The target is subunit F of the A1AO H+ ATPase from Thermoplasmatales.

Target sequence: MNNICVIGERELITGFKLIGIGDAFEFKDKNDVLRIFNAKKYKYIFLSQSTERYFNENELNILKSSIDPLVIFVPMPGISEEESVFELAKRILGIDIGD

Starting minibinder: MSEKELKFFALYQLVLSAREMYVENGEESIKALEALIEILRSLSKDEGDPEFVRKLKIVIEQFEKAIKRLKAERERRRKKQ

This is the structural model for those sequences.
């Protein structure tokens, strides 16, 4: 999909490539994210939630309020959170991500 | 992590992202969910693991239901205004 990209840790981008997102960028520097965002090449940018700490408040407001491109923050869940999120996803979306 | 485990974890992360978009019900939530469906459909065409394909199809169906609910809610709001 050439209107979608993912930016984040090596493991995140490897997994997203395996599911079909070919435009994947390892996060090294917040300025690379801003460059990709401002280039307006993608309609959807999946951005690792872990990168939020590198942006100032104004930058985060710009990313989080954008409609085009839409920045989707990808959670990095802990083990204990996975069970409660799974139950919520099952109720709302009807998904059972399996063992 | 094995390649299979990475794929399942990525699918799990997409479900988490979709839940947030559905709960937020933001201006672009429907478009984002539709993009996720396009990715999953593309992946299911080339995937050789039947268990993974079955889970992909279940996820796609649930995302489609979520989109219908969001569209119906937005239409209700327009009519009340």
């Amino acid at each position: 999909m050439n209107n979608i990209c993912v930016i984040g840790e090596r493991e995140l981008i490897t997994g997203f490539k395996l599911i079909g997102i070919g435009d994947a960028f390892e996060f090294k520097d917040k300025n690379d994210v801003l460059r990709i965002f401002n280039a307006k090449k993608y309609k959807y940018i999946f951005l690792s939630q872990s990168t939020e700490r590198y942006f100032n408040e104004n930058e985060l407001n710009i990313l989080k309020s954008s409609i085009d491109p839409l920045v989707i923050f990808v959670p990095m869940p802990g083990i204990s959170e996975e069970e409660s999120v799974f139950e919520l996803a099952k109720r709302i979306l009807g998904i059972d991500i399996g063992d | 992590m094995s390649e299979k485990e990475l794929k399942f974890f990525a699918l799990y992360q997409l479900v988490l992202s979709a839940r947030e978009m559905y709960v937020e019900n933001g201006e672009e939530s429907i478009k984002a969910l539709e993009a996720l469906i396009e990715i999953l459909r593309s992946l299911s065409k080339d995937e050789g693991d039947p268990e993974f394909v079955r889970k992909l199809k279940i996820v796609i169906e649930q995302f489609e239901k979520a989109i219908k609910r969001l569209k119906a809610e937005r239409e209700r709001r327009r009519k009340k205004q």

All structures and outcomes here are computed predictions, and none has been tested by experiment.

True or false: compared with the starting design, Y12F with M21A changes predicted binding very little.

Prediction: False; binding deteriorates. In the binder's first helix, Tyr12 rests on target Pro77 and Met21 on target Ile72. The replacements remove a hydroxyl and most of a nonpolar side chain. Either could matter, but the candidate cannot be placed reliably on the target. The starting design remains the parent, the best so far on which each candidate is built.

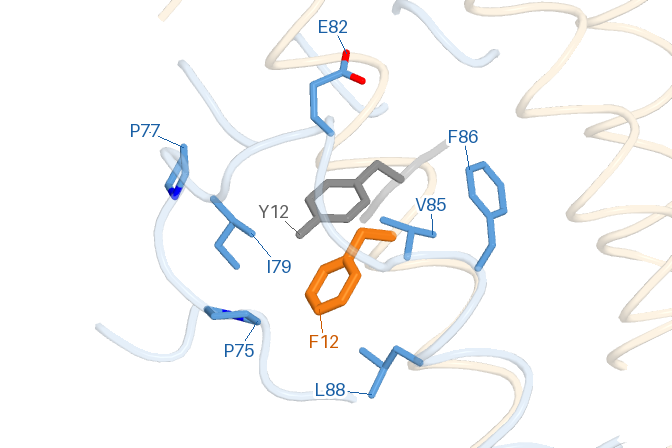
Y12F near target Pro77, Val85 and Leu88, with the old side chain gray, the new one orange and target residues blue. Only one of the repeated predictions is pictured each time, with dashes for its possible hydrogen bonds; the text follows the consensus of the predictions, so the two can differ.

Evaluate L11M with L43F: is the predicted binder better, worse or equivalent?

Prediction: Equivalent. In helix 1, Leu11 has no lasting target contact, and methionine only grazes target Ile19. In helix 2, Leu43 lies against that same isoleucine, which phenylalanine merely brushes. The binder shifts, its Leu6 trading target Leu18 for Glu11 and Pro77, with no apparent net benefit. The parent stays.

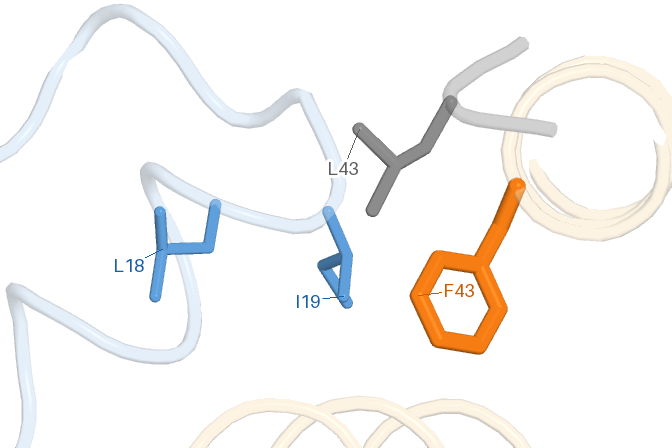
L43F beside target Leu18 and Ile19.

Relative to the parent, would A32S with L36R be expected to raise or lower binding?

Prediction: Neither; binding likely stays about the same. In helix 2, Ala32 meets target Tyr44 and Leu36 meets target Phe46. Their polar replacements hardly reach these rings. The binder moves, and its Phe9 finds target Leu12; such new contacts may offset the losses. Neither replacement is kept.

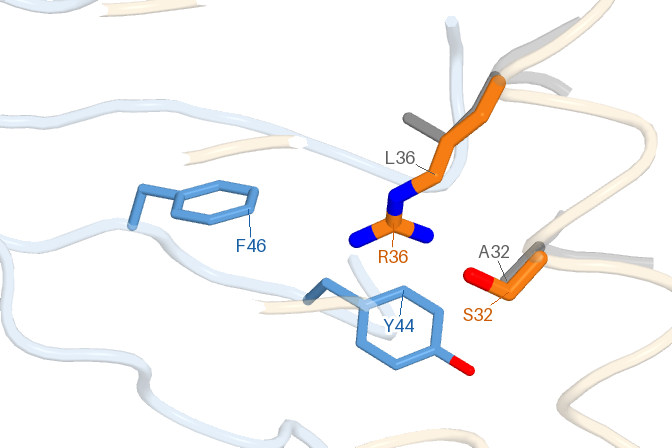
A32S and L36R by target Tyr44 and Phe46, with the old binder overlaid on the new pose.

Suppose S17T and A35M are introduced. What happens to predicted binding?

Prediction: It likely improves. Ser17 in helix 1 only skims target residues Ile72 to Pro75, whereas threonine, with its extra methyl group, settles against Phe46 and Ile72. In helix 2, Met35 keeps alanine's contact with target Tyr44 and extends to Ile4. Both plausibly cover the target's hydrophobic strands more fully, though their shares cannot be separated. The pose also shifts, taking binder Tyr12 off target Pro77 and bringing binder Met1 and Leu6 onto it. This candidate becomes the parent.

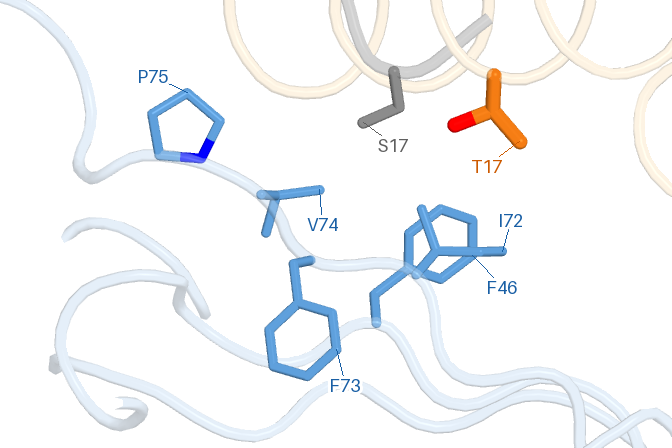
S17T beside target Phe46, Ile72 and Val74.

Evaluate the effect of R19K with I39V on predicted affinity.

Prediction: Affinity decreases. In helix 1, Lys19 retains arginine's contact with target Ile92 and adds Ile95. In helix 2, shortening Ile39 to valine keeps target Met1 but exchanges Ile4 for Ile19 and Ile21. Losing that strand contact may cost more than the new ones return, although the lysine could also be responsible. Both are discarded.

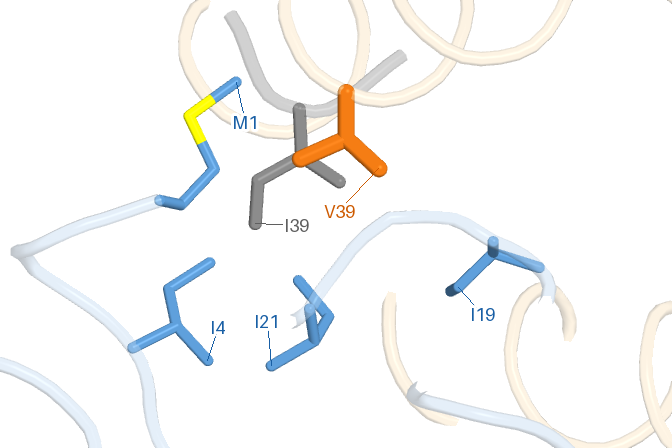
I39V among target Met1, Ile4, Ile19 and Ile21.

Does the candidate with Q13M and L16F retain less predicted affinity than the parent?

Prediction: Yes, far less. Both positions are in helix 1, where Gln13 lies along target Val74 and Pro75 and Leu16 has no persistent partner. No dependable complex emerges for the candidate. Losing the polar amide or adding a bulky ring could each disturb the fit, and the parent stands.

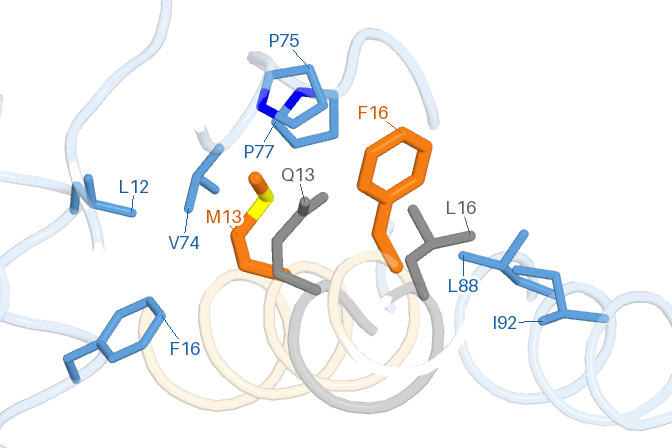
Q13M and L16F near target Val74, Pro75, Pro77 and Leu88.

True or false: L36W with R54T changes the parent's predicted binding very little.

Prediction: False; binding deteriorates. Neither Leu36 in helix 2 nor Arg54 in helix 3 holds a regular target contact in this parent. Trp36 reaches target Ile4 and Phe46, Thr54 stays clear, and binder Gln13 gains target Phe16. These added contacts do not explain the decline, and the pair is dropped.

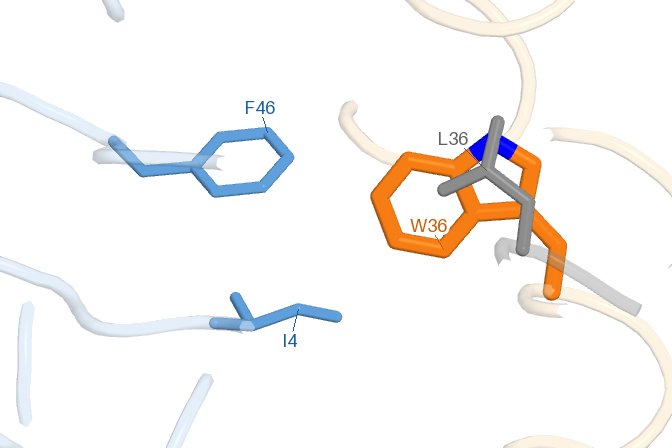
L36W beside target Ile4 and Phe46.

Evaluate M1F with F52Y: is the predicted binder better, worse or equivalent?

Prediction: A much worse binder. Met1, at the binder's flexible tip, touches target Pro77, while Phe52 in helix 3 has no consistent target partner. The candidate's placement is uncertain, so it is unclear whether the stiffer terminal side chain or the added hydroxyl does the harm. The parent is retained.

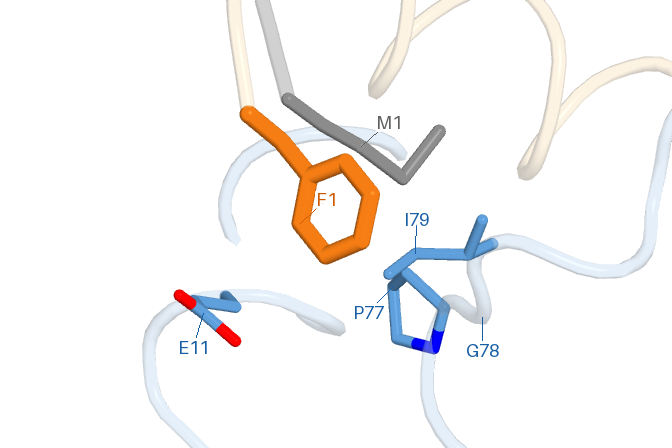
M1F near target Glu11, Pro77 and Ile79.

Would K31W with F63M be expected to raise or lower binding relative to the parent?

Prediction: Lower it, most likely. Lys31 in helix 2 just brushes target Tyr44, and Phe63 in helix 3 makes no stable target contact. Tryptophan offers more nonpolar surface and methionine more flexibility, but no trustworthy pose results, leaving the cause open. Neither is carried forward.

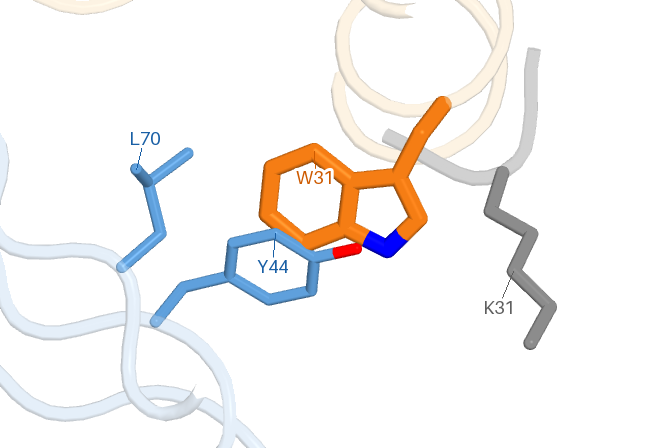
K31W near target Tyr44 and Leu70, with the candidate overlaid on the parent's pose.

Suppose Y12F and Q62M enter the parent. What happens to predicted binding?

Prediction: It probably weakens. Tyr12 in helix 1 now nestles against target Val85, Leu88 and Ile92, and Gln62 in helix 3 skims target Ile95 and Asp96. Both replacements remove polar groups, and the complex becomes uncertain. Y12F has now featured in two weaker candidates, suggesting a role for the hydroxyl without isolating it. The parent stays.

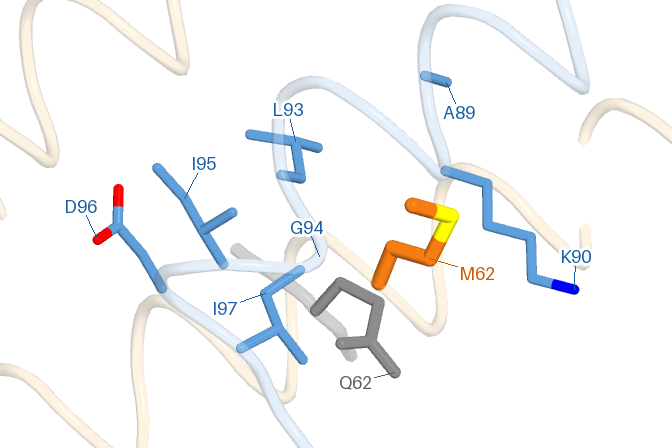
Q62M near target Leu93, Ile95 and Asp96.

Evaluate the effect of F8E on predicted affinity.

Prediction: Affinity increases greatly. Phe8 in helix 1 presses against target Val85 and Phe86, whereas glutamate makes no lasting contact. The binder repositions: its Leu6 returns to target Leu18, its Tyr12 returns to target Pro77, and its Gln13 forms a hydrogen bond with the backbone of target Pro75. The ring may have been holding the binder in a less favorable pose, one that a charged, water-loving side chain does not encourage. This candidate is the new parent.

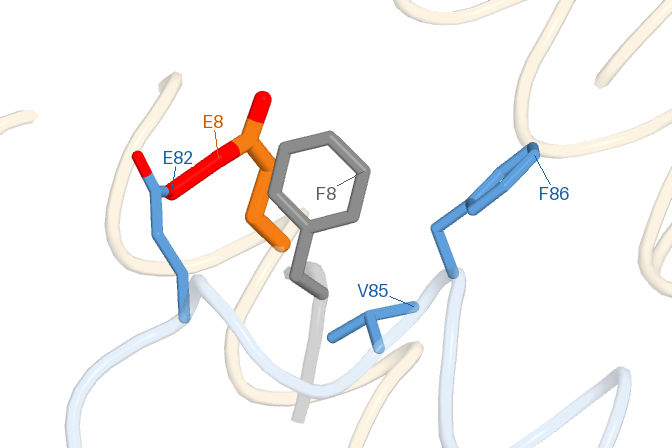
F8E near target Glu82, Val85 and Phe86.

Does the candidate with E20V and F63E retain less predicted affinity than the parent?

Prediction: Yes, much less. Glu20 in helix 1 lightly touches target Gln49, Phe73 and Pro75, and valine loses these contacts. In helix 3, Glu63 meets target Leu93 where phenylalanine has no steady partner, putting a charge beside a nonpolar residue. The pose shifts, undoing the contacts of binder Leu6, Tyr12 and Gln13 just gained, which plausibly explains the drop. Both replacements are set aside.

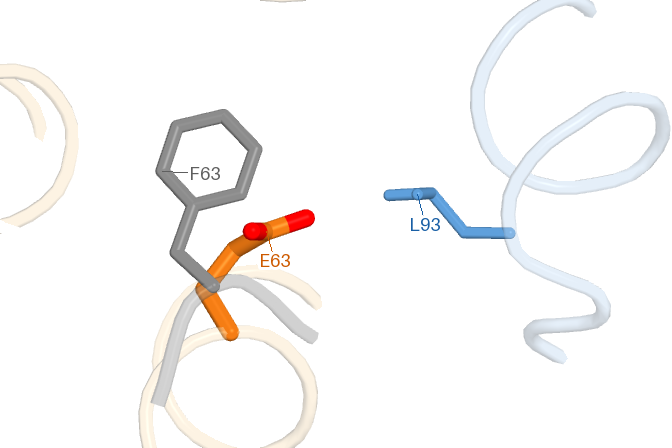
F63E beside target Leu93, with the old binder overlaid on the new pose.

True or false: compared with the parent, A10L changes predicted binding very little.

Prediction: False; binding deteriorates. Ala10 in helix 1 fits against target Gly15, Phe16 and Ile19. Leucine touches the same residues, but despite some gains elsewhere, binder Leu14 loses target Phe16, Ile19 and Phe46. The larger side chain probably props the helix away from the surface. Alanine stays.

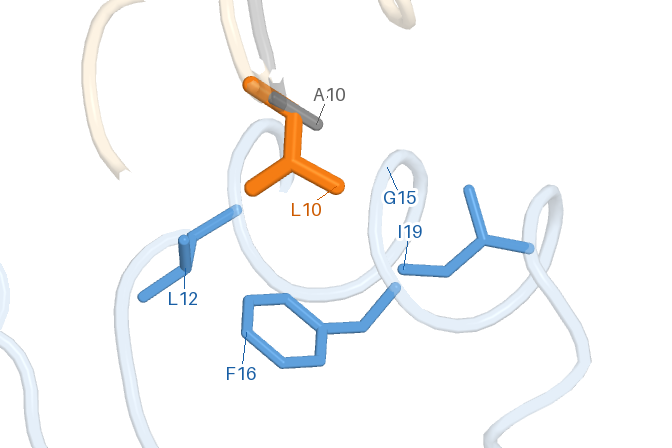
A10L against target Gly15, Phe16 and Ile19.

Evaluate K7P with Q13V: is the predicted binder better, worse or equivalent?

Prediction: A far worse binder. In helix 1, Lys7 leans on target Leu18, while Gln13 contacts target Val74 and hydrogen-bonds to the Pro75 backbone. Proline tends to break helices, and valine's side chain cannot form that bond. Either might explain why no reliable pose is found. The parent is unchanged.

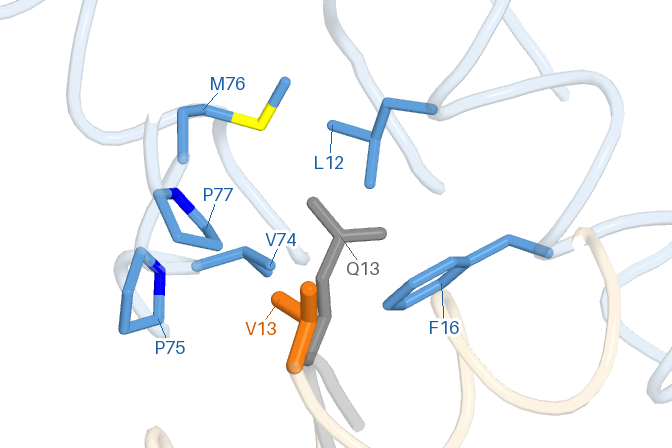
Q13V near target Val74 and Pro75, with the candidate overlaid on the parent's pose.

Relative to the parent, would L14A be expected to raise or lower binding?

Prediction: Lower it sharply, most likely. Leu14 in helix 1 sits in a hydrophobic patch formed by target Phe16, Ile19 and Phe46. Alanine is too short to fill that space, and the binder no longer docks convincingly. As the sole replacement, it points to Leu14 as an anchor, and leucine is kept.

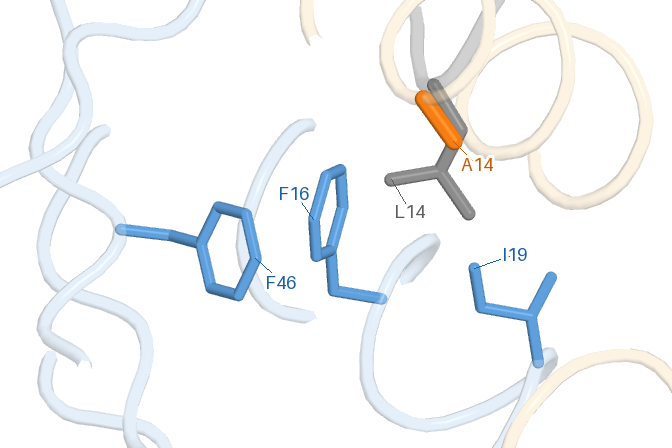
L14A facing target Phe16, Ile19 and Phe46.

Suppose Q13I and T17M are introduced. What happens to predicted binding?

Prediction: It probably weakens greatly. In helix 1, isoleucine removes the amide that links Gln13 to the backbone of target Pro75. Thr17 only grazes target Ile72 to Pro75 in this parent, yet the longer methionine could crowd that strand. With no credible pose, neither explanation can be confirmed. The parent stands.

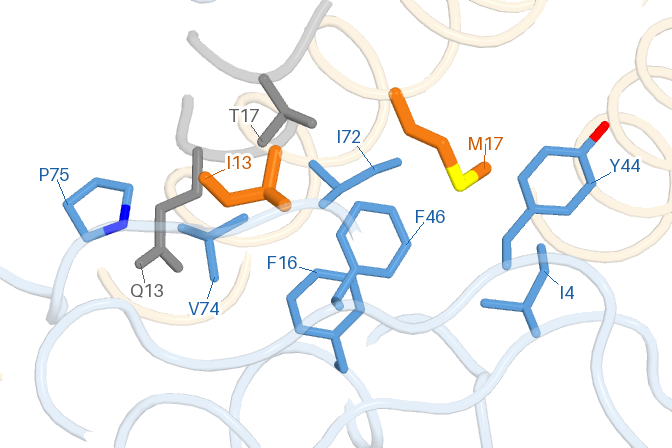
Q13I and T17M near target Phe46, Ile72, Val74 and Pro75.

Evaluate the effect of Y12R with L14F on predicted affinity.

Prediction: Affinity decreases steeply. In helix 1, Tyr12 lies against target Pro77, Val85 and Leu88; arginine makes only glancing contact with these and with the acidic Glu81 and Glu83. Binder Phe14 keeps target Phe16 and Ile19 but swaps Phe46 for Ile21. Both replacements seem to fit the nonpolar surface less snugly, and neither is adopted.

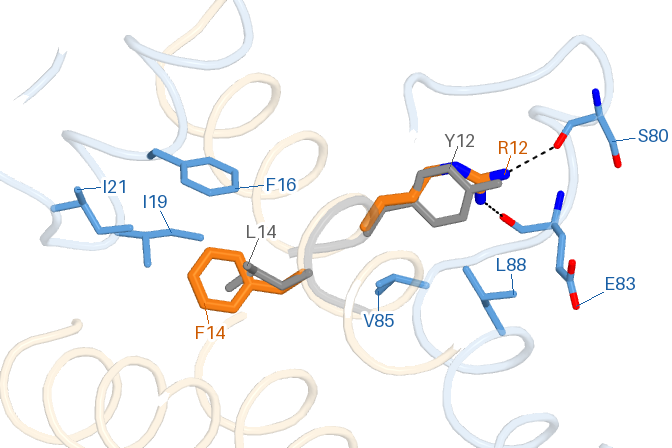
Y12R and L14F near target Phe16, Ile19, Ile21, Val85 and Leu88.

Does the candidate with L6Q and E28K retain less predicted affinity than the parent?

Prediction: No, it holds more. Gln6 in helix 1 preserves leucine's contact with target Leu18. In helix 2, Glu28 rests on target Ile67 and Leu70; lysine keeps Leu70 and hydrogen-bonds to the backbones of target Lys64 and Val71. Its amine can donate to carbonyls, as a carboxylate cannot, making it the likelier contributor, though it is not tested alone. Binder Glu20 also gains a hydrogen bond to target Gln49, and binder Lys31 settles onto target Tyr44 and Leu70. This candidate becomes the parent.

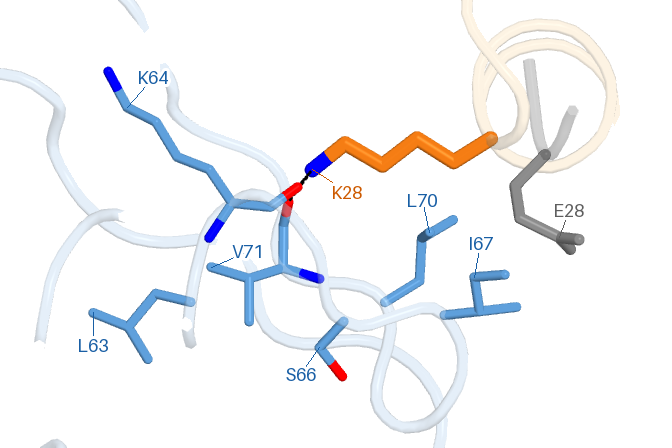
E28K near target Lys64, Ile67, Leu70 and Val71.

True or false: compared with the parent, Q13G with L14F changes predicted binding very little.

Prediction: False; binding deteriorates severely. Glycine strips away Gln13's contacts with target Val74 and Pro75 and may loosen helix 1. Next door, phenylalanine puts a larger ring where Leu14 meets target Phe16, Ile19 and Phe46. No dependable pose remains to separate these effects, and the parent is retained.

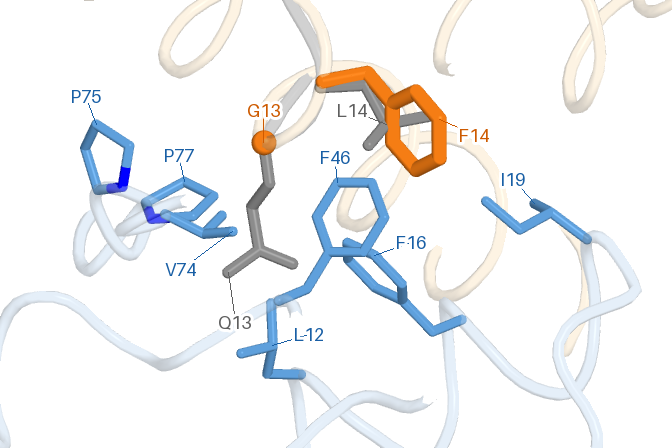
Q13G and L14F near target Phe16, Ile19, Phe46, Val74 and Pro75.

The best design overall carries L6Q, F8E, S17T, E28K and A35M. It is predicted to bind far better than the starting design, with a confidently modelled interface.

Final sequence: MSEKEQKEFALYQLVLTAREMYVENGEKSIKALEMLIEILRSLSKDEGDPEFVRKLKIVIEQFEKAIKRLKAERERRRKKQ

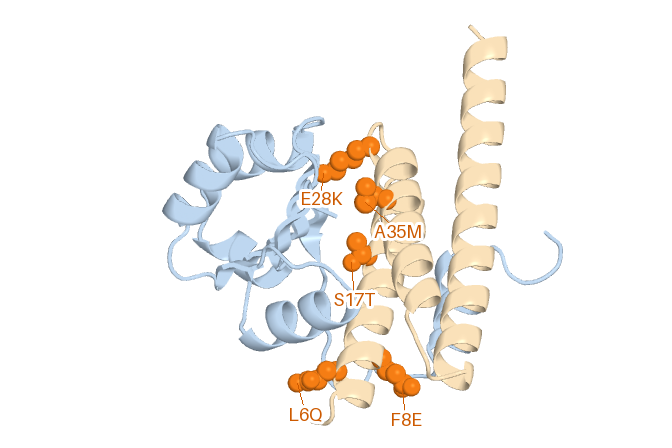
The final complex, with the target pale blue, the binder pale orange and side chains that differ from the start as orange spheres.

The predictions favor a close fit of the binder's first helix to the target's hydrophobic face. Single replacements give the clearest evidence: a small alanine at position 10 against target Gly15, leucine at 14 against target Phe16, Ile19 and Phe46, and glutamate at 8 in place of a ring that engages target Val85 and Phe86.

Paired replacements lend less direct support to glutamine at 13, bonding to the target's Pro75 backbone, and tyrosine at 12, which in the final model lies on target Pro77 and Leu88 and hydrogen-bonds to the Glu81 backbone. They also favor threonine at 17 and, in helix 2, methionine at 35 and isoleucine at 39 over target Ile4. Hydrogen bonds from binder Lys28 to the target backbone and from binder Glu20 to target Gln49 complete the preferred interface.

The predictions argue against enlarging position 10, shrinking or enlarging position 14, and removing the amide at 13. Extra hydrophobic contact is not reliably helpful here, especially when it draws the first helix away from these anchors.